# Substitutions in a nanobody against a bacterial DUF5615 domain-containing protein

Target sequence: MLALYLDEDSMDQSLVAALRARGVDVITATEAGMLGRSDSEQLDYATGQGRMLYTFNRGDFYRLHTQYLTEGKSHRGIILAPQQRYSIGEQLRQILDLISVKTIEQMENNVEFIKG

Starting nanobody: QVQLVESGGGLVQAGGSLRLSCAASRSDVSLSNMGWYRQAPGKQRELVADIFEGGATYYADSVKGRFTIARDNAKNTAYLQMNSLKPEDTAVYYCNAQPPGSGSEELWGQGTQVTVSS

Folding the sequences together gives this model.
Amino acid sequence: MLALYLDEDSMDQSLVAALRARGVDVITATEAGMLGRSDSEQLDYATGQGRMLYTFNRGDFYRLHTQYLTEGKSHRGIILAPQQRYSIGEQLRQILDLISVKTIEQMENNVEFIKG
Amino acid sequence: QVQLVESGGGLVQAGGSLRLSCAASRSDVSLSNMGWYRQAPGKQRELVADIFEGGATYYADSVKGRFTIARDNAKNTAYLQMNSLKPEDTAVYYCNAQPPGSGSEELWGQGTQVTVSS
């Protein structure tokens, strides 16, 4: 099963609890001691833990993704989510749908968007 | 501060076209991505299209092949060309953007109504 790292803005307490109740392996930026760290530090941390990074910061992480590909650096996947008025239940459903159809290999060095 | 101003919405017959524009109030502020969301009555706001600084694009499955997003970085403006419109495309369309290095900060326009009559 794919494991997640939720950055500072995406680590809603109810979402984390719901994901864990469904058996998803989640760590937050707070739990990892990564609050205030740069985007690259967080992506490298998540990568070192074998985790995909879940973020609302679509622009900065997409740019970082392209930079990593250009430099030959790797990551374990980035999930880009819109900061919409989604309920926690809808966010949960979208994340579960994604991880149910994607393998670790499919996510490595790739970006996936959460759909509406 | 930076504001997003949408234009180009309106009433159109099914099969018709509209072009939405979203202009940032300042051309001297870099935006990592610009995009469009829509919200129909009683529905959640959904991402329609997003375009990144380097030109990469994302489209929702429901609009692929019919909508095209583009940006003019010199004008800090995004455009959404909407072709082959369907009644299901009726919604308020919101421009969205993120400044670089701002974390998850998002800028939103006020919305423009698109109504597609059958």

The site combines helical target residues R58, G59, D60, Y62 and R63 with strand residues L80, A81 and F113 and loops bearing D9, F56, N57, P82 and Q83. Numbering is sequential along each chain, without an antibody scheme. All structures and binding effects here are computed, not measured.

Each variant is compared with the current lead, initially the starting nanobody.

## S104->T

Does S104->T compromise binding relative to the current lead?

Result: Yes, predicted binding is weaker. In CDR3, binder S104 hydrogen-bonds to target D9 and the N57 backbone and rests against F56. Threonine keeps the hydroxyl, but its extra methyl may crowd this spot. The variant cannot be reliably placed on the target, and serine stays.

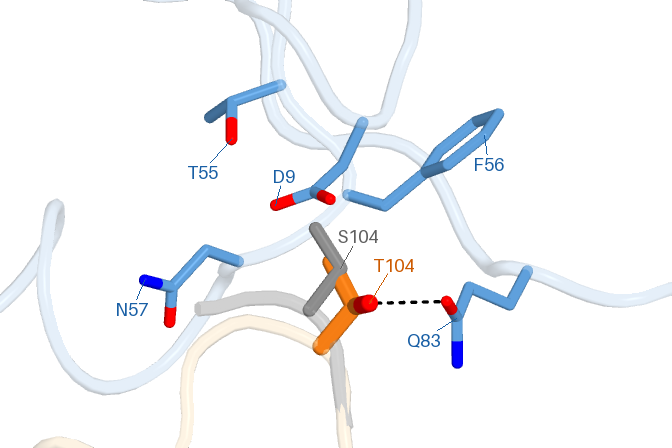
S104->T near target D9, F56 and N57, with the old side chain gray, the new one orange and target residues blue. These views use one predicted model apiece and draw its polar contacts as dashes; the discussion ignores those that don't recur across predictions.

## F52->I

Predict the consequence of F52->I for target engagement.

Result: Probably much weaker engagement. Binder F52, in CDR2, lies against target R58, G59, Y62 and F113. Isoleucine leaves the binding position uncertain, suggesting that hydrophobicity alone cannot replace a broad, flat ring. F52 is retained.

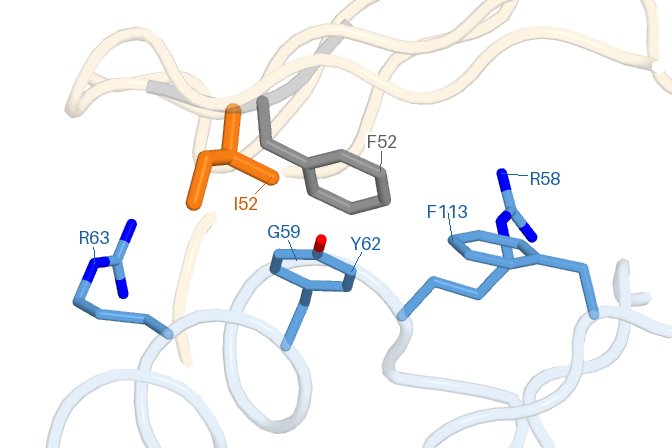
F52->I with target R58, G59, Y62 and F113.

## A56->V + S102->D

Indicate whether A56->V + S102->D raises, lowers or preserves binding.

Result: It lowers predicted binding and is dropped. In the lead, binder A56 (CDR2) contacts target Y62, while binder S102 (CDR3) grazes target D60. Valine might crowd the ring, or aspartate might repel nearby acids. The variant has no dependable placement, and neither substitution can be singled out.

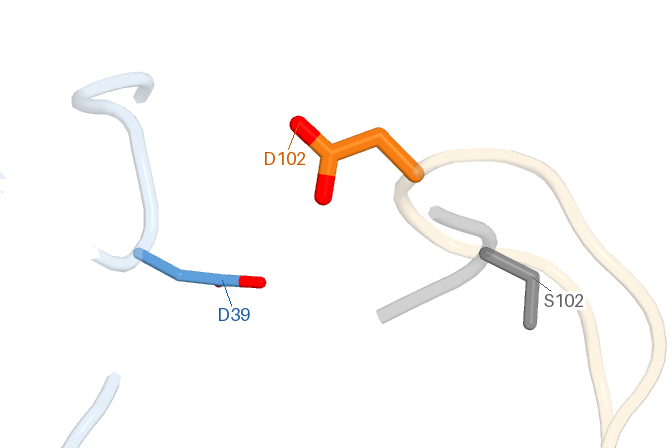
S102->D, laid onto the earlier design's pose, with target D39.

## S30->R + N33->A

A colleague thinks S30->R + N33->A binds more poorly than the current lead. Is that true?

Result: No, predicted binding is comparable, and the lead stands. In CDR1, binder position 30 goes from no steady contact to sitting near the like-charged target R63, while position 33 shifts from target G59 to R58. Binder D50 also settles against target R58, but hydrogen bonds to target D60 and N57 and a contact with F56 disappear. These changes may offset one another.

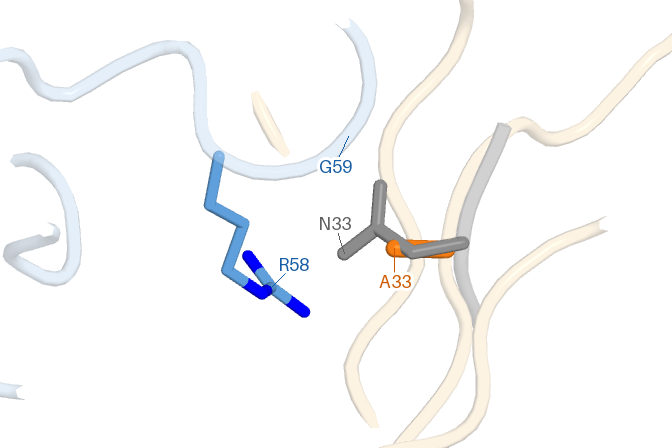
N33->A with target R58 and G59.

## N33->Q + P100->K

Does N33->Q + P100->K compromise binding?

Result: No, it is a predicted improvement and becomes the current lead. Binder N33 rests on target G59, whereas Q33 only brushes R58 and G59. In CDR3, binder P100 skims target D60, whereas K100 lies against R63 despite their shared positive charge. Binder S32 loses its hydrogen bond to target D60. Lysine's long hydrocarbon stem may add useful contact, but the gain has no clear explanation and belongs to the pair.

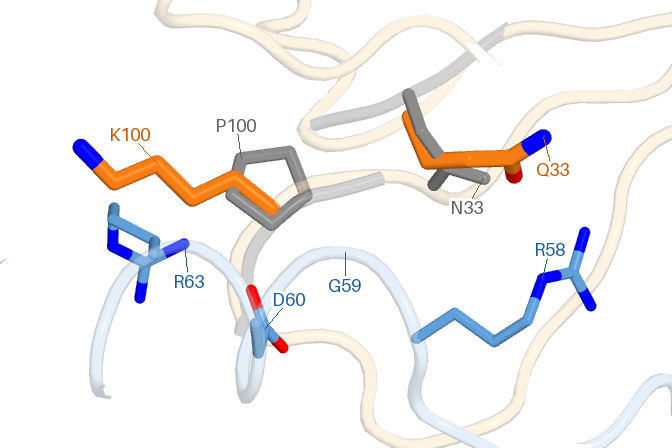
N33->Q + P100->K with target R58, G59, D60 and R63.

## A56->G

Predict how A56->G affects target engagement.

Result: Probably stronger engagement, so G56 joins the lead. Removing the methyl leaves this binder position only faintly touching target Y62, and binder N96 loses its hydrogen bond to target R58. Contacts therefore do not explain the gain. Glycine may relieve crowding or ease the CDR2 turn, which would also fit the earlier valine-containing variant.

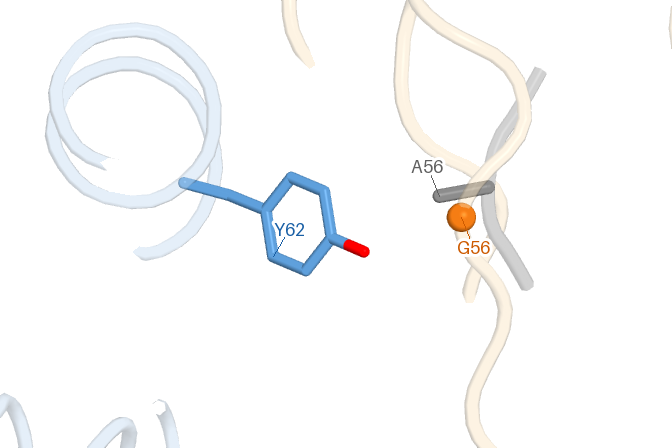
A56->G beside target Y62.

## S30->R

Does S30->R alone raise, lower or preserve binding?

Result: It preserves predicted binding and is not adopted. Neither serine nor arginine at this binder position holds a steady target contact, so the added charge apparently has little to act on.

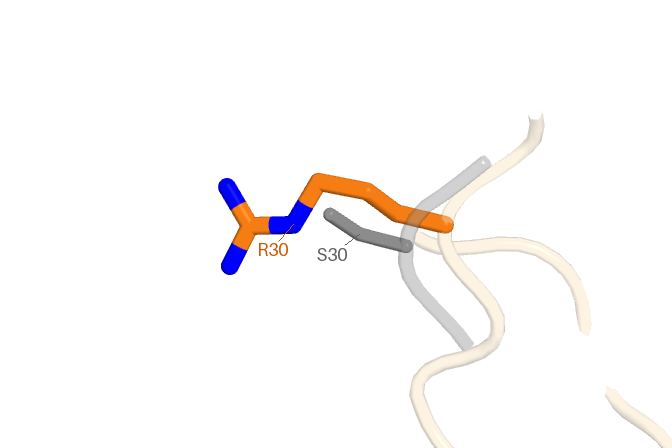
S30->R, with no target residue close enough to draw.

## G103->R

Is a colleague right that G103->R binds more poorly than the current lead?

Result: Yes, predicted binding is far weaker, and glycine stays. Binder G103, in CDR3, only grazes target N57 and D60. Arginine forms salt bridges with target D7, E8 and D39 and contacts E8 and D9, while binder S104 loses contact with target F56. The attractive charge pairs may come at the cost of distorting the loop and stripping water from charged groups.

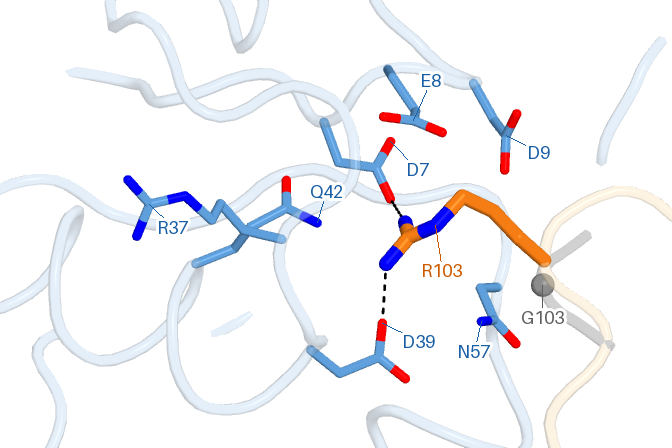
G103->R with target D7, E8, D9 and D39.

## F52->Q + Y58->Q

Does F52->Q + Y58->Q compromise binding?

Result: Yes, severely in the prediction, and both rings are kept. Binder F52 covers the patch around target Y62 and F113, and binder Y58, also in CDR2, leans on that same F113. Flexible, polar glutamines probably cover this surface poorly, and no reliable binding arrangement emerges. The pair does not reveal how much Y58 matters alone.

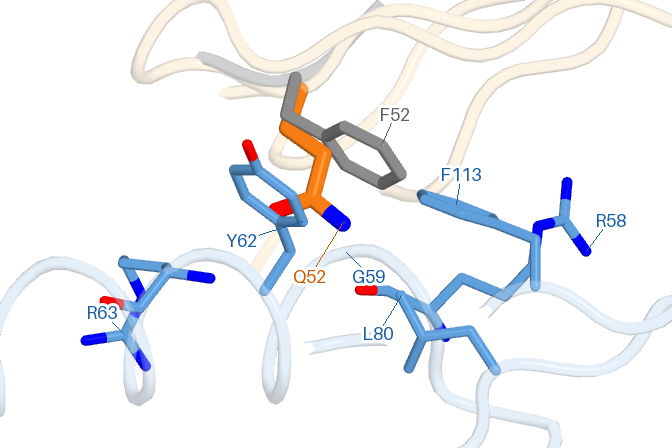
F52->Q, laid onto the earlier design's pose, with target R58, G59, Y62 and F113.

## D50->W

What does D50->W do to target engagement?

Result: It probably strengthens engagement, and W50 is carried forward. In CDR2, binder D50 forms a salt bridge with target R58. Tryptophan gives that up to lie against target R58, A81, P82 and F113. Binder Q33 now hydrogen-bonds to target R58, binder Q98 rests against that arginine, and binder F52 reaches target L80, although binder Y37 loses its bond to R58. Covering this largely nonpolar patch seems worth more than the charge pair.

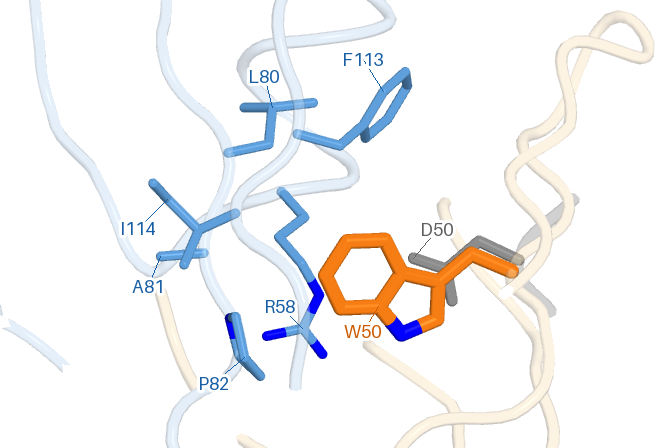
D50->W with target R58, A81, P82 and F113.

## Q98->R

Indicate whether Q98->R raises, lowers or preserves binding.

Result: It sharply lowers predicted binding and is discarded. Binder Q98, in CDR3, hydrogen-bonds to the backbone of target F56, R58 and G59. Arginine is longer, cannot accept hydrogen bonds with its side chain, and would bring positive charge beside target R58. These are plausible causes, though the variant's position is unresolved.

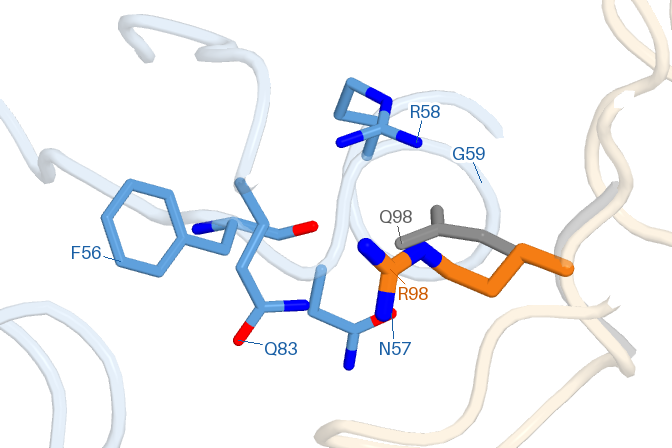
Q98->R, laid onto the earlier design's pose, with target F56, N57, R58 and G59.

## Q98->T

A colleague expects Q98->T to bind more poorly than the current lead. Do you agree?

Result: Yes, much weaker binding is predicted, with no trustworthy placement. Threonine is neutral and polar, but probably too short to reach the target backbone around R58. With the arginine result, this suggests that both glutamine's length and its amide matter. Binder Q98 remains.

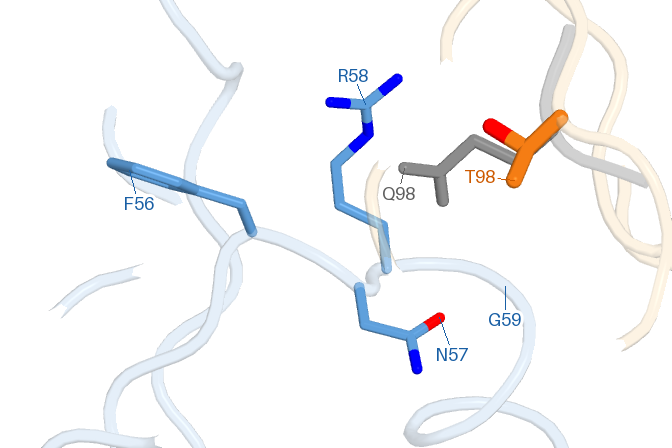
Q98->T with target F56, N57, R58 and G59.

## F52->R

Does F52->R compromise binding?

Result: Yes, the predicted loss is large, and the lead is unchanged. Binder F52 now contacts target R58, G59, Y62, L80 and F113. Arginine would put a charge on this partly hydrophobic surface beside target R58, and the model finds no convincing fit. Every replacement tried here lacks the aromatic ring, the likeliest common cause.

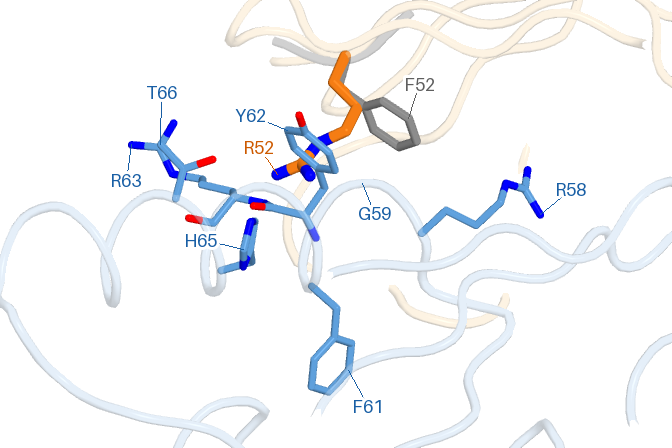
F52->R, laid onto the earlier design's pose, with target R58, G59, Y62 and R63.

## S30->R with W50 present

Predict the consequence of S30->R for engagement in this background.

Result: Probably no change, so serine stays. Binder position 30 again has no lasting target contact with either side chain, consistent with a place outside the interface.

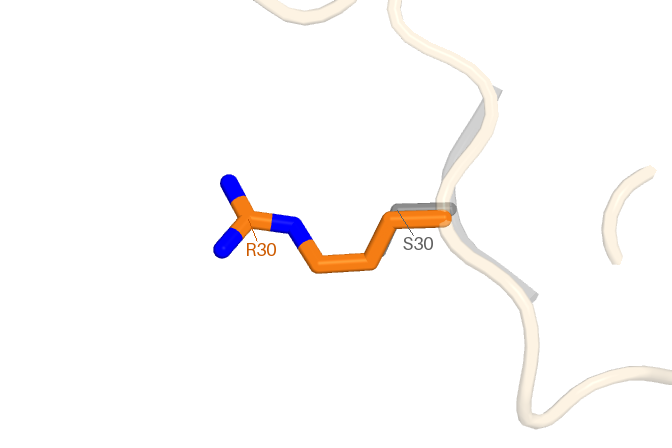
S30->R, with no target residue near enough to show.

## N96->E + S104->L

Does N96->E + S104->L raise, lower or preserve binding?

Result: It greatly lowers predicted binding, and neither CDR3 substitution is kept. Binder N96 hardly reaches target R58, whereas E96 forms a salt bridge with it. Binder L104 contacts target D9, F56 and Q83 but lacks serine's hydrogen bonds to D9 and Q83. Losing those bonds may outweigh the new bridge, though the glutamate could itself be costly.

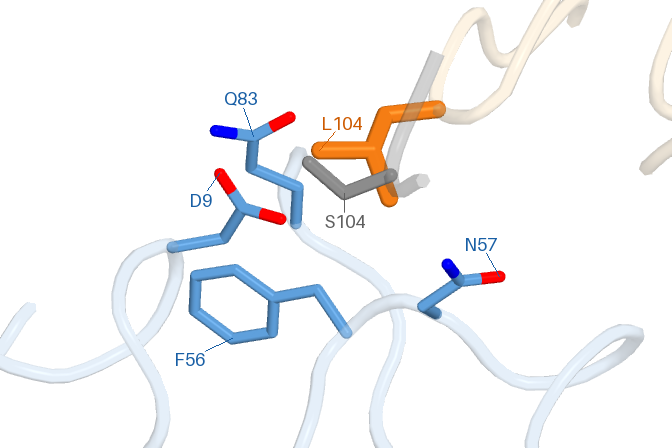
S104->L with target D9, F56, N57 and Q83.

## S102->G

Would you agree with a colleague that S102->G binds more poorly than the current lead?

Result: No, predicted binding is similar, and the lead keeps serine. Either residue at binder position 102 only skims target D60, so the hydroxyl appears to contribute little.

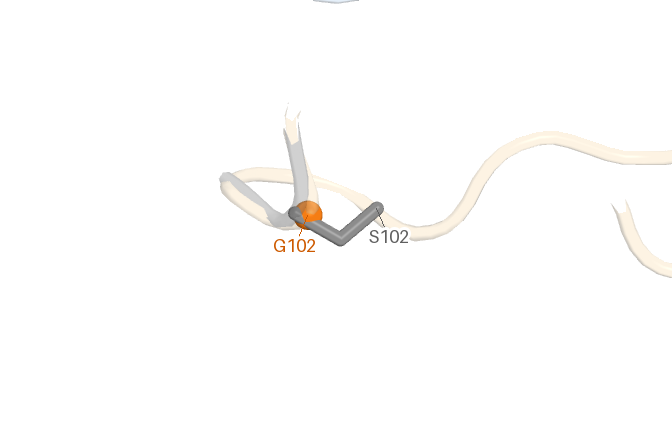
S102->G, with no target residue within drawing distance.

## What this target wants from a binder

The best design carries N33->Q + D50->W + A56->G + P100->K. It is predicted to bind far better than the start, with a confidently modelled interface.

Final nanobody: QVQLVESGGGLVQAGGSLRLSCAASRSDVSLSQMGWYRQAPGKQRELVAWIFEGGGTYYADSVKGRFTIARDNAKNTAYLQMNSLKPEDTAVYYCNAQPKGSGSEELWGQGTQVTVSS

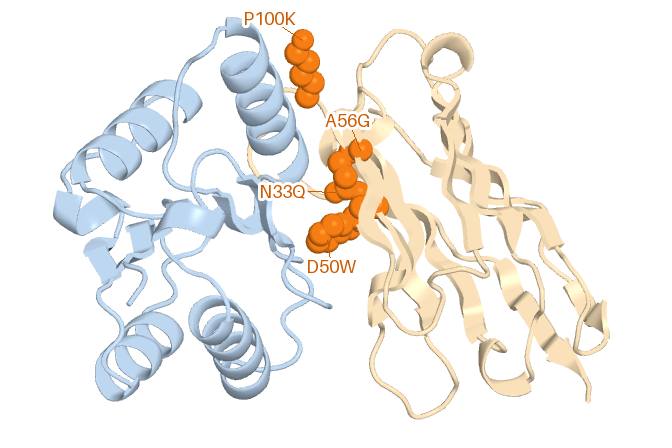
The final complex, with the target pale blue, the binder pale orange and side chains that differ from the start as orange spheres.

The predictions favor aromatic coverage of the target surface around R58, Y62, P82 and F113, supplied by binder W50 and F52, with Y58 alongside. Target R58 is the hub: it also hydrogen-bonds to binder Q33 and forms a salt bridge with binder E106, a position never varied.

They also favor closely fitted polar groups in CDR3: glutamine at binder position 98 for the target backbone, and a small serine at 104 for target D9. Glycine is preferred at binder positions 56 and 103. Q33 and K100 are supported only as a pair, while position 30 tolerates arginine and 102 tolerates glycine.

The modelled results argue against removing the ring at binder position 52, resizing Q98, or adding bulk at 103 and 104. New salt bridges are no guarantee either: both variants that add them lose heavily in predicted binding, while trading one for tryptophan's broad contact improves it.